Substitutions in a minibinder against a carrier domain-containing protein

The target was a carrier domain-containing protein from Pseudomonadota, possibly a single domain of it: MNETIRDLLAKFGALPVTMDQIADDADLYAAGLSSFASVQLMLGIEDAFDIEFPDNLLNRKSFASIVAIEKTVGMILDSRKVA

The starting design was a 94-residue minibinder: SPLPGETPEEERERTKGRLLIILRALKNHIKRAFREVREEFRSGEITRREARRKIREIKERERLVLGMARRRARNIDNEEIKRLIREVEELLNQ

Computed backbone of the complex, before any changes:
């Protein structure tokens, strides 16, 4: 999960630093993630993990760090467990 | 992918709403990004070669985003979405 998210950040995040300079808990908006870049990142994450973000998880908190993204993706994947 | 408890029709309606927002934002973003590069060139901050490179990079990146939107629009029969996709494509081919 972590490597995939870092690859997507490199592709869509438009960050001024390399991915090895970003800690998992670093604030991505402070690192330069724009609102539009976060939309592009969201689309990439949806395709990579075969998920769709529900509206209540499409917020800045969900994309605030790599850890937040991992947590949010994990929550969505867990919600799809067989009933 | 449908959300838990969502019918296929509800999924399509949600996807349609999201696509309209995304495509309008993408169109405006591309226009602004091109305008900013042109202003950097006009002000002397970058050379003509650097400006052409920046435009090419914007086009390449935003073509990927358009592709992601097209995949989501595959099962959506909506004229505004079709029009927005054509408009974005035209911006990226100029």

All structures and binding effects described here were computed, not measured.

Trial 1 put arginine in place of Glu11, in the binder's first helix, where the glutamate sat close to the like-charged Glu52 of the target. The variant ranked about level with the starting design, which remained the incumbent. The arginine only grazed Glu52, so reversing the charge removed an apparent repulsion without establishing a salt bridge.

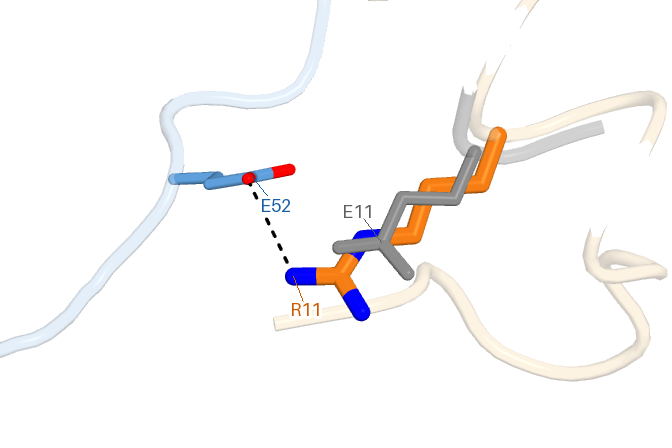
Arginine (orange, the new side chain) in place of binder Glu11 (gray, the old), with target Glu52 in blue. Dashes in these pictures mark polar contacts in a single prediction; the text goes by what most predictions agree on, which may be fewer bonds.

Trial 2 tried arginine in place of Leu26, a first-helix residue that lay against the target's Phe36. This ranked far worse, and no reliable bound arrangement emerged. A long, charged side chain was probably hard to accommodate beside the phenyl ring, where it could lose water without gaining a countercharge.

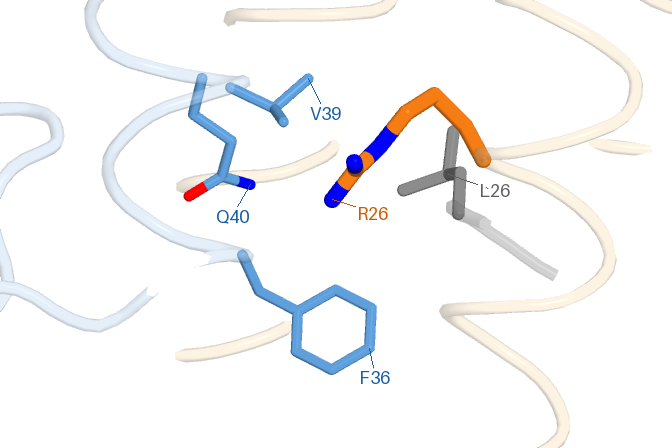
Arginine in place of binder Leu26, with target Phe36, Val39 and Gln40.

In trial 3, alanine went in place of Arg72 in the second helix. The arginine had rested on the target's Leu43, hydrogen-bonded to its backbone and formed salt bridges with target Glu46 and Asp47. The substitution was predicted to destabilize the complex severely, leaving the binder's placement uncertain. A methyl group can supply neither the charge nor the hydrogen bond, which likely explains the loss.

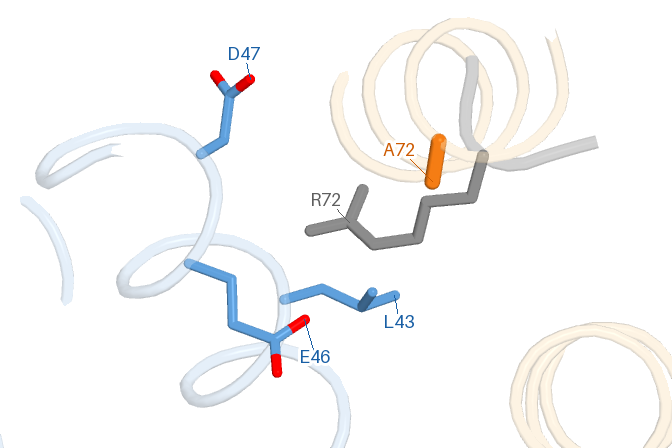
Alanine in place of binder Arg72, with target Leu43, Glu46 and Asp47.

Trial 4 introduced leucine in place of Glu62, a second-helix residue that only brushed the target's Phe36 and Gln40. It ranked far below the incumbent. The leucine was just as marginally engaged, while the binder's neighboring Arg61 lost its contact with target Phe12. That may have contributed, but the contacts do not readily explain so large a drop.

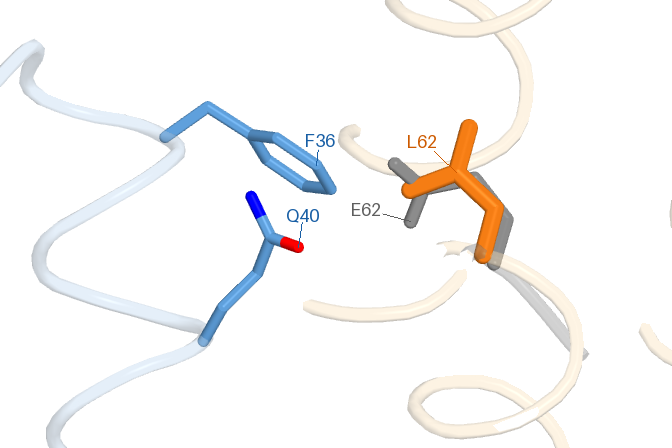
Leucine in place of binder Glu62, near target Phe36 and Gln40.

Trial 5 put phenylalanine in place of Arg71, which reached from the second helix to form a salt bridge with the target's Asp47. The design ranked worse. The ring found no consistent partner on the target, so an ion pair seems to have been given up for nothing in return.

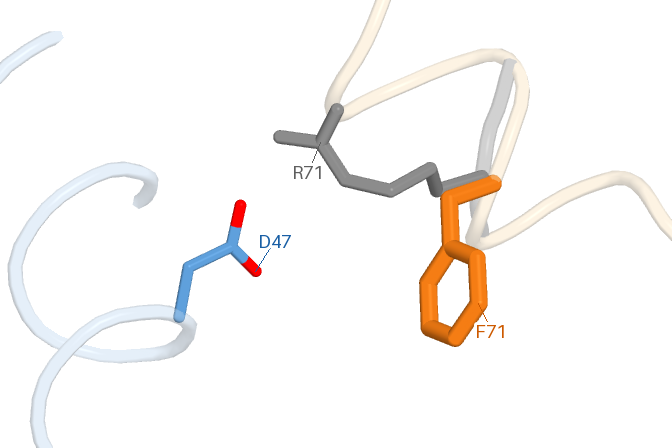
Phenylalanine in place of binder Arg71, with target Asp47.

Trial 6 tested tryptophan in place of Ala25, whose methyl group on the first helix met the target's Phe36. A large destabilization was predicted, and the binder could not be placed with confidence. Presumably the helix approached the target too closely here to leave room for an indole.

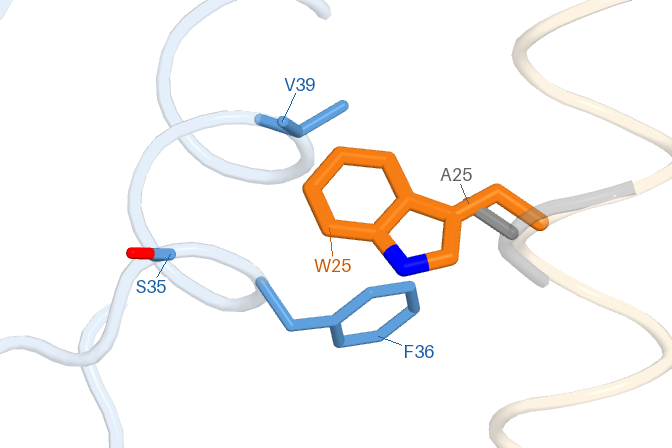
Tryptophan in place of binder Ala25, with target Ser35, Phe36 and Val39.

Trial 7 used glutamine in place of Arg72, the binder's link to target Leu43, Glu46 and Asp47. The variant ranked far worse and had no well-defined binding mode. Glutamine can donate hydrogen bonds but is shorter and neutral, suggesting that polarity alone could not replace arginine's reach and charge.

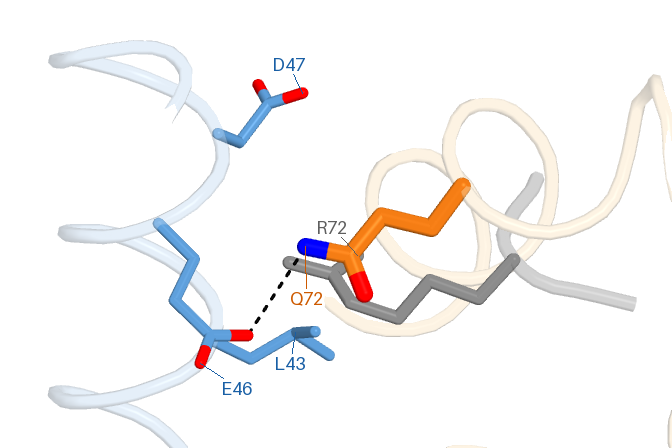
Glutamine in place of binder Arg72, with target Leu43, Glu46 and Asp47.

In trial 8, leucine stood in place of Arg14, a first-helix residue salt-bridged to the target's Glu52. This was predicted to destabilize the complex greatly, and the model was too uncertain to assign new contacts. Leucine offers a carboxylate no partner, and the lost ion pair may have helped anchor this end of the helix.

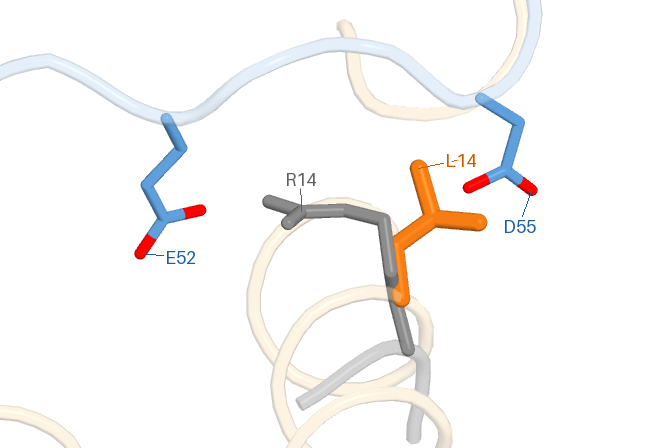
Leucine in place of binder Arg14, with target Glu52 and Asp55.

Trial 9 put leucine in place of Val65, which sat on the second helix against the target's Phe12 and Gln40. The ranking fell sharply, with no dependable placement of the binder. Both residues are hydrophobic, so shape was the likely problem: leucine branches farther from the backbone and may have overfilled a snug site.

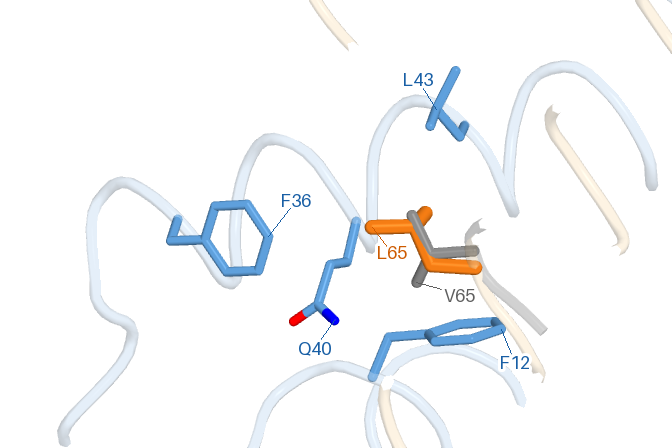
Leucine in place of binder Val65, with target Phe12, Phe36, Gln40 and Leu43.

Trial 10 brought in tryptophan in place of Met68, a second-helix residue nestled among the target's Phe12, Leu43, Gly44 and Asp47. It ranked much worse, and the bound geometry was left unresolved. Flexible methionine can follow the shallow surface over a helical glycine, whereas a broad, rigid ring probably could not.

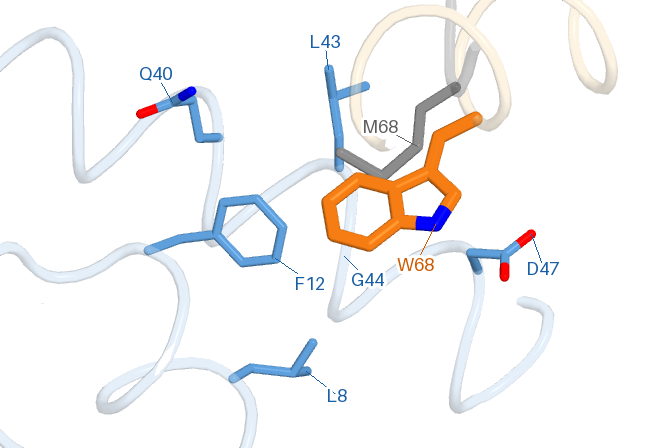
Tryptophan in place of binder Met68, with target Leu8, Phe12, Gln40, Leu43, Gly44 and Asp47.

Trial 11 had leucine in place of Arg72, which combined contact with the target's Leu43 and ion pairs with its Glu46 and Asp47. The prediction was a strongly destabilized complex, with no trustworthy arrangement of the chains. Leucine might mimic arginine's aliphatic stem, but apparently the charged tip was needed too.

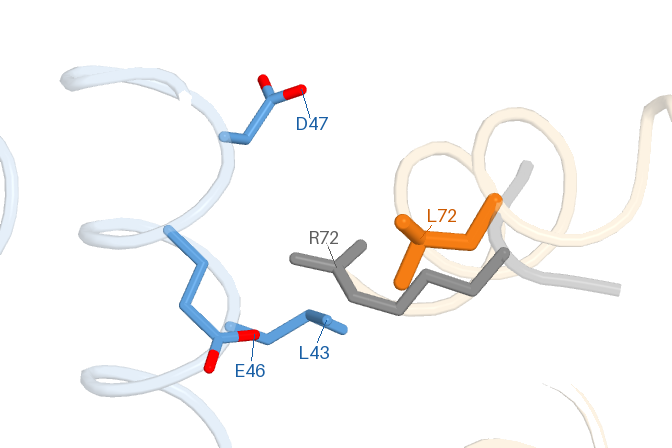
Leucine in place of binder Arg72, with target Leu43, Glu46 and Asp47.

Trial 12 put phenylalanine in place of Arg72, facing those same target residues. This also ranked far worse, and no convincing complex emerged. A phenyl ring is flat like a guanidinium group but cannot pair with acids or donate a hydrogen bond to the backbone. Alanine, glutamine, leucine and phenylalanine thus all pointed toward a need for a long, positive side chain.

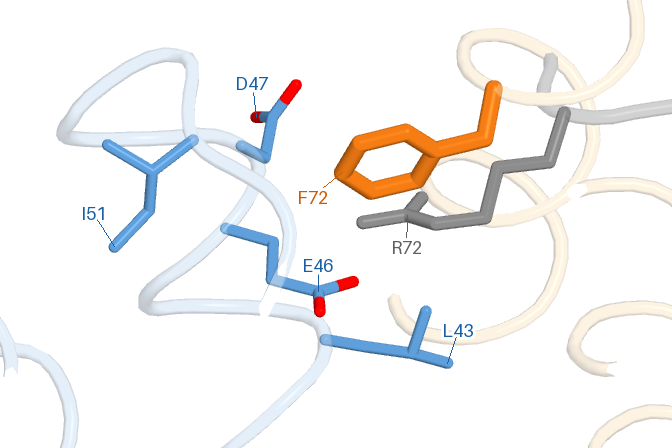
Phenylalanine in place of binder Arg72, with target Leu43, Glu46, Asp47 and Ile51.

Trial 13 tried tyrosine in place of His29, which touched the target's Phe36 from the first helix. The variant ranked better and replaced the starting design as the incumbent. Tyrosine kept the same partner, so the gain may reflect a larger ring making fuller contact with Phe36.

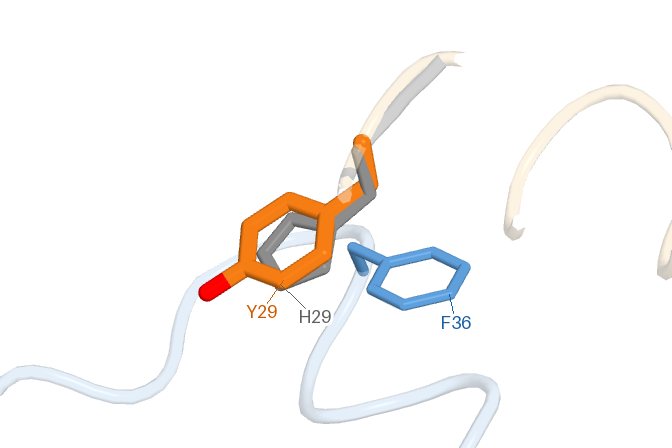
Tyrosine in place of binder His29, with target Phe36.

Trial 14 combined methionine in place of Leu26, phenylalanine in place of Tyr29 and isoleucine in place of Leu64. The first two positions contacted the target's Phe36, and the third, on the second helix, its Phe12. The ranking was essentially unchanged, and the incumbent stayed. Each new residue kept its predecessor's partner, consistent with tolerance for similar nonpolar side chains, although opposing effects could have cancelled.

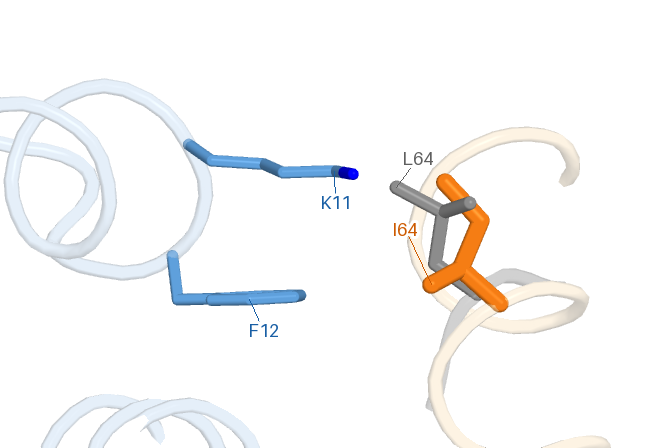
Isoleucine in place of binder Leu64, with target Lys11 and Phe12.

In trial 15, leucine went in place of Ala69, a second-helix residue with no persistent contact with the target. The substitution was predicted to stabilize the complex and was carried forward alongside Tyr29. The leucine reached the target's Leu43, plausibly filling space that alanine had left empty. Elsewhere, binder Arg18 gained a hydrogen bond to the backbone of target Phe53 and a salt bridge with target Asp55, and binder Ile22 met target Val39. Some of the benefit may therefore have come from the wider interface settling.

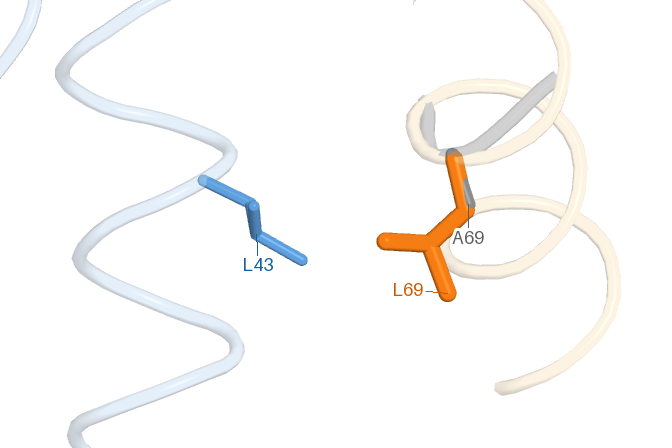
Leucine in place of binder Ala69, with target Leu43.

Trial 16 put leucine in place of Arg18, valine in place of Leu64 and isoleucine in place of Arg72. From the first helix, Arg18 had engaged the target's Glu46, Asp55 and Phe53 backbone. Leu64 had touched target Phe12, and Arg72 had held target Leu43, Glu46 and Asp47. The design ranked far worse and could not be positioned reliably. Removing both arginines from an acidic surface was the likely cause, but since replacing Arg72 alone had been so costly, the roles of the other substitutions remained unknown.

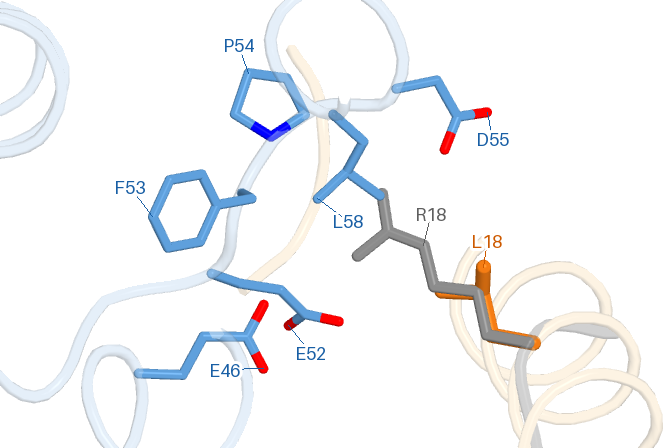
Leucine in place of binder Arg18, laid onto the earlier design's pose, with target Glu46, Glu52, Phe53, Pro54, Asp55 and Leu58.

Trial 17 tested alanine in place of Leu26, beside the target's Phe36. Predicted stability hardly moved, and the incumbent was retained. Alanine still touched the ring, so leucine's bulk seemed dispensable. By inference, the trouble with arginine here had come from what it introduced rather than from the loss of leucine.

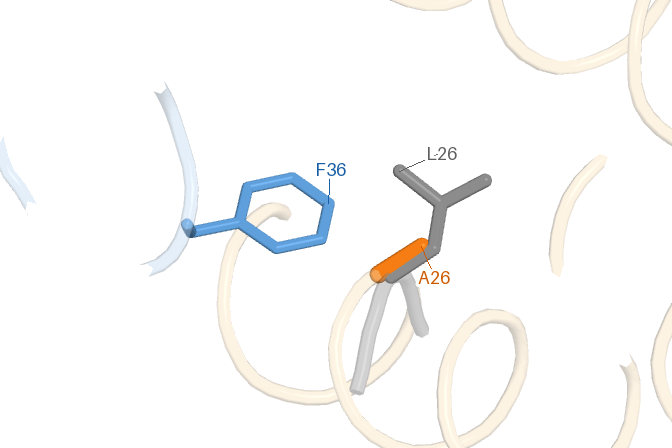
Alanine in place of binder Leu26, with target Phe36.

Trial 18 combined phenylalanine in place of Leu26, lysine in place of Arg71 and glutamate in place of Arg72. The leucine had contacted the target's Phe36, both arginines had paired with its Asp47, and Arg72 had also engaged its Leu43 and Glu46. Severe destabilization was predicted, with no credible bound orientation. Glutamate was the main suspect, since it would face the target's carboxylates with a like charge, but the individual effects could not be separated.

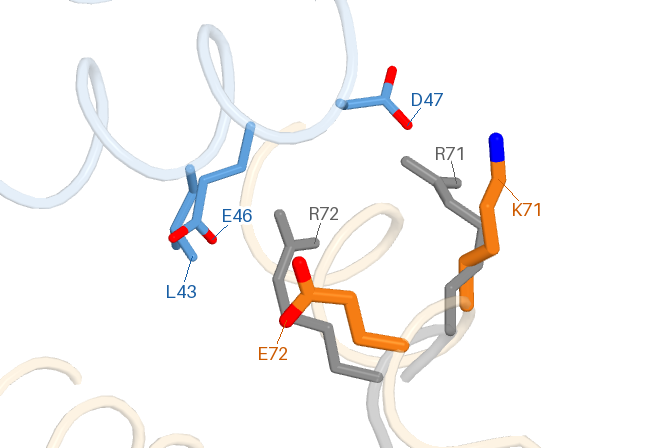
Glutamate in place of binder Arg72 and lysine in place of Arg71, with target Leu43, Glu46 and Asp47.

Trial 19 put tyrosine in place of Leu3, arginine in place of Glu11 and glutamine in place of Leu26. Leu3, in the binder's N-terminal loop, had rested on the target's Pro54, while Glu11 lay near target Glu52 and Leu26 against target Phe36. The combination ranked better and became the incumbent. The tyrosine kept the Pro54 contact and added a hydrogen bond to the backbone of target Asp55, the arginine formed a salt bridge with Glu52, and the glutamine stayed against Phe36. Binder Pro2 also settled onto target Glu52 and Pro54, and binder Glu62 hydrogen-bonded to target Gln40, while binder Ser1 lost a backbone hydrogen bond to Glu52. A closer match to the target's acidic loop is a plausible explanation, but no single substitution can take the credit, and Arg11 alone had made no appreciable difference in the starting design.

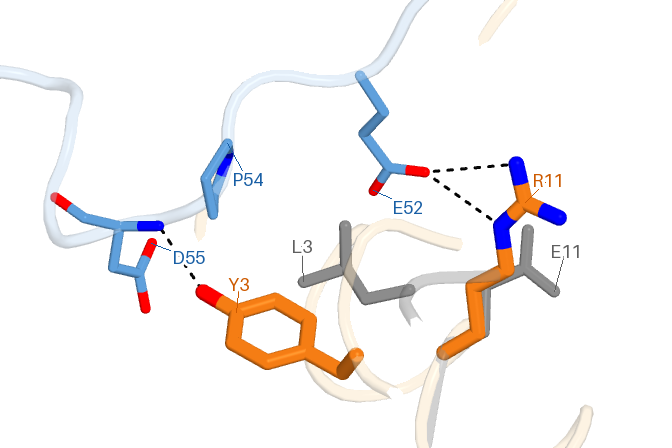
Tyrosine in place of binder Leu3 and arginine in place of Glu11, with target Glu52, Pro54 and Asp55.

The best design overall carried Tyr3, Arg11, Gln26, Tyr29 and Leu69. It ranked far better than the start, and its interface was predicted with confidence.

Its sequence was: SPYPGETPEERRERTKGRLLIILRAQKNYIKRAFREVREEFRSGEITRREARRKIREIKERERLVLGMLRRRARNIDNEEIKRLIREVEELLNQ

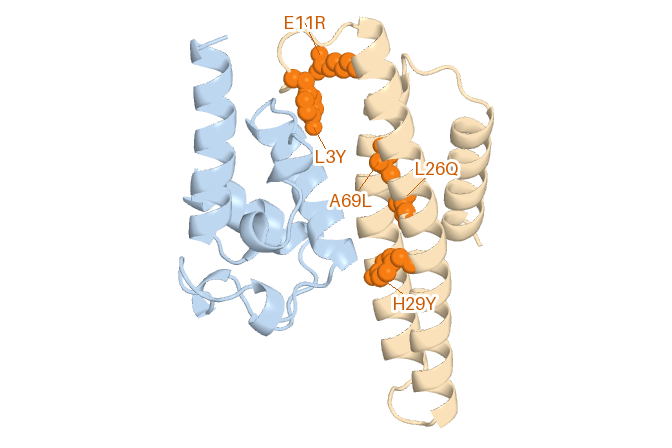
The whole final complex, with the target in pale blue, the binder in pale orange and the side chains that differ from the start as orange spheres.

Against this target, the predictions favor positive side chains along the acidic surface formed by its Glu46, Asp47, Glu52 and Asp55. On the binder, Arg72 had the strongest support, since it joined salt bridges to a backbone hydrogen bond and tolerated none of the replacements tried. Arg14 and, to a lesser degree, Arg71 also mattered. Arg18 was well connected but never tested alone, and Tyr3 and Arg11 were favored as part of a combination.

On the target's hydrophobic patch of Phe12, Phe36 and Leu43, the predictions favor closely matched sizes: a small residue at binder position 25, an aromatic such as tyrosine at 29, compact valine at 65, flexible methionine at 68 and leucine at 69. Position 26 accepted several neutral side chains. The changes to avoid are removing the arginines that face the target's acids, adding bulk at 25, 65 or 68, placing arginine at 26, and putting leucine in place of Glu62, which was costly even though that residue initially made little contact.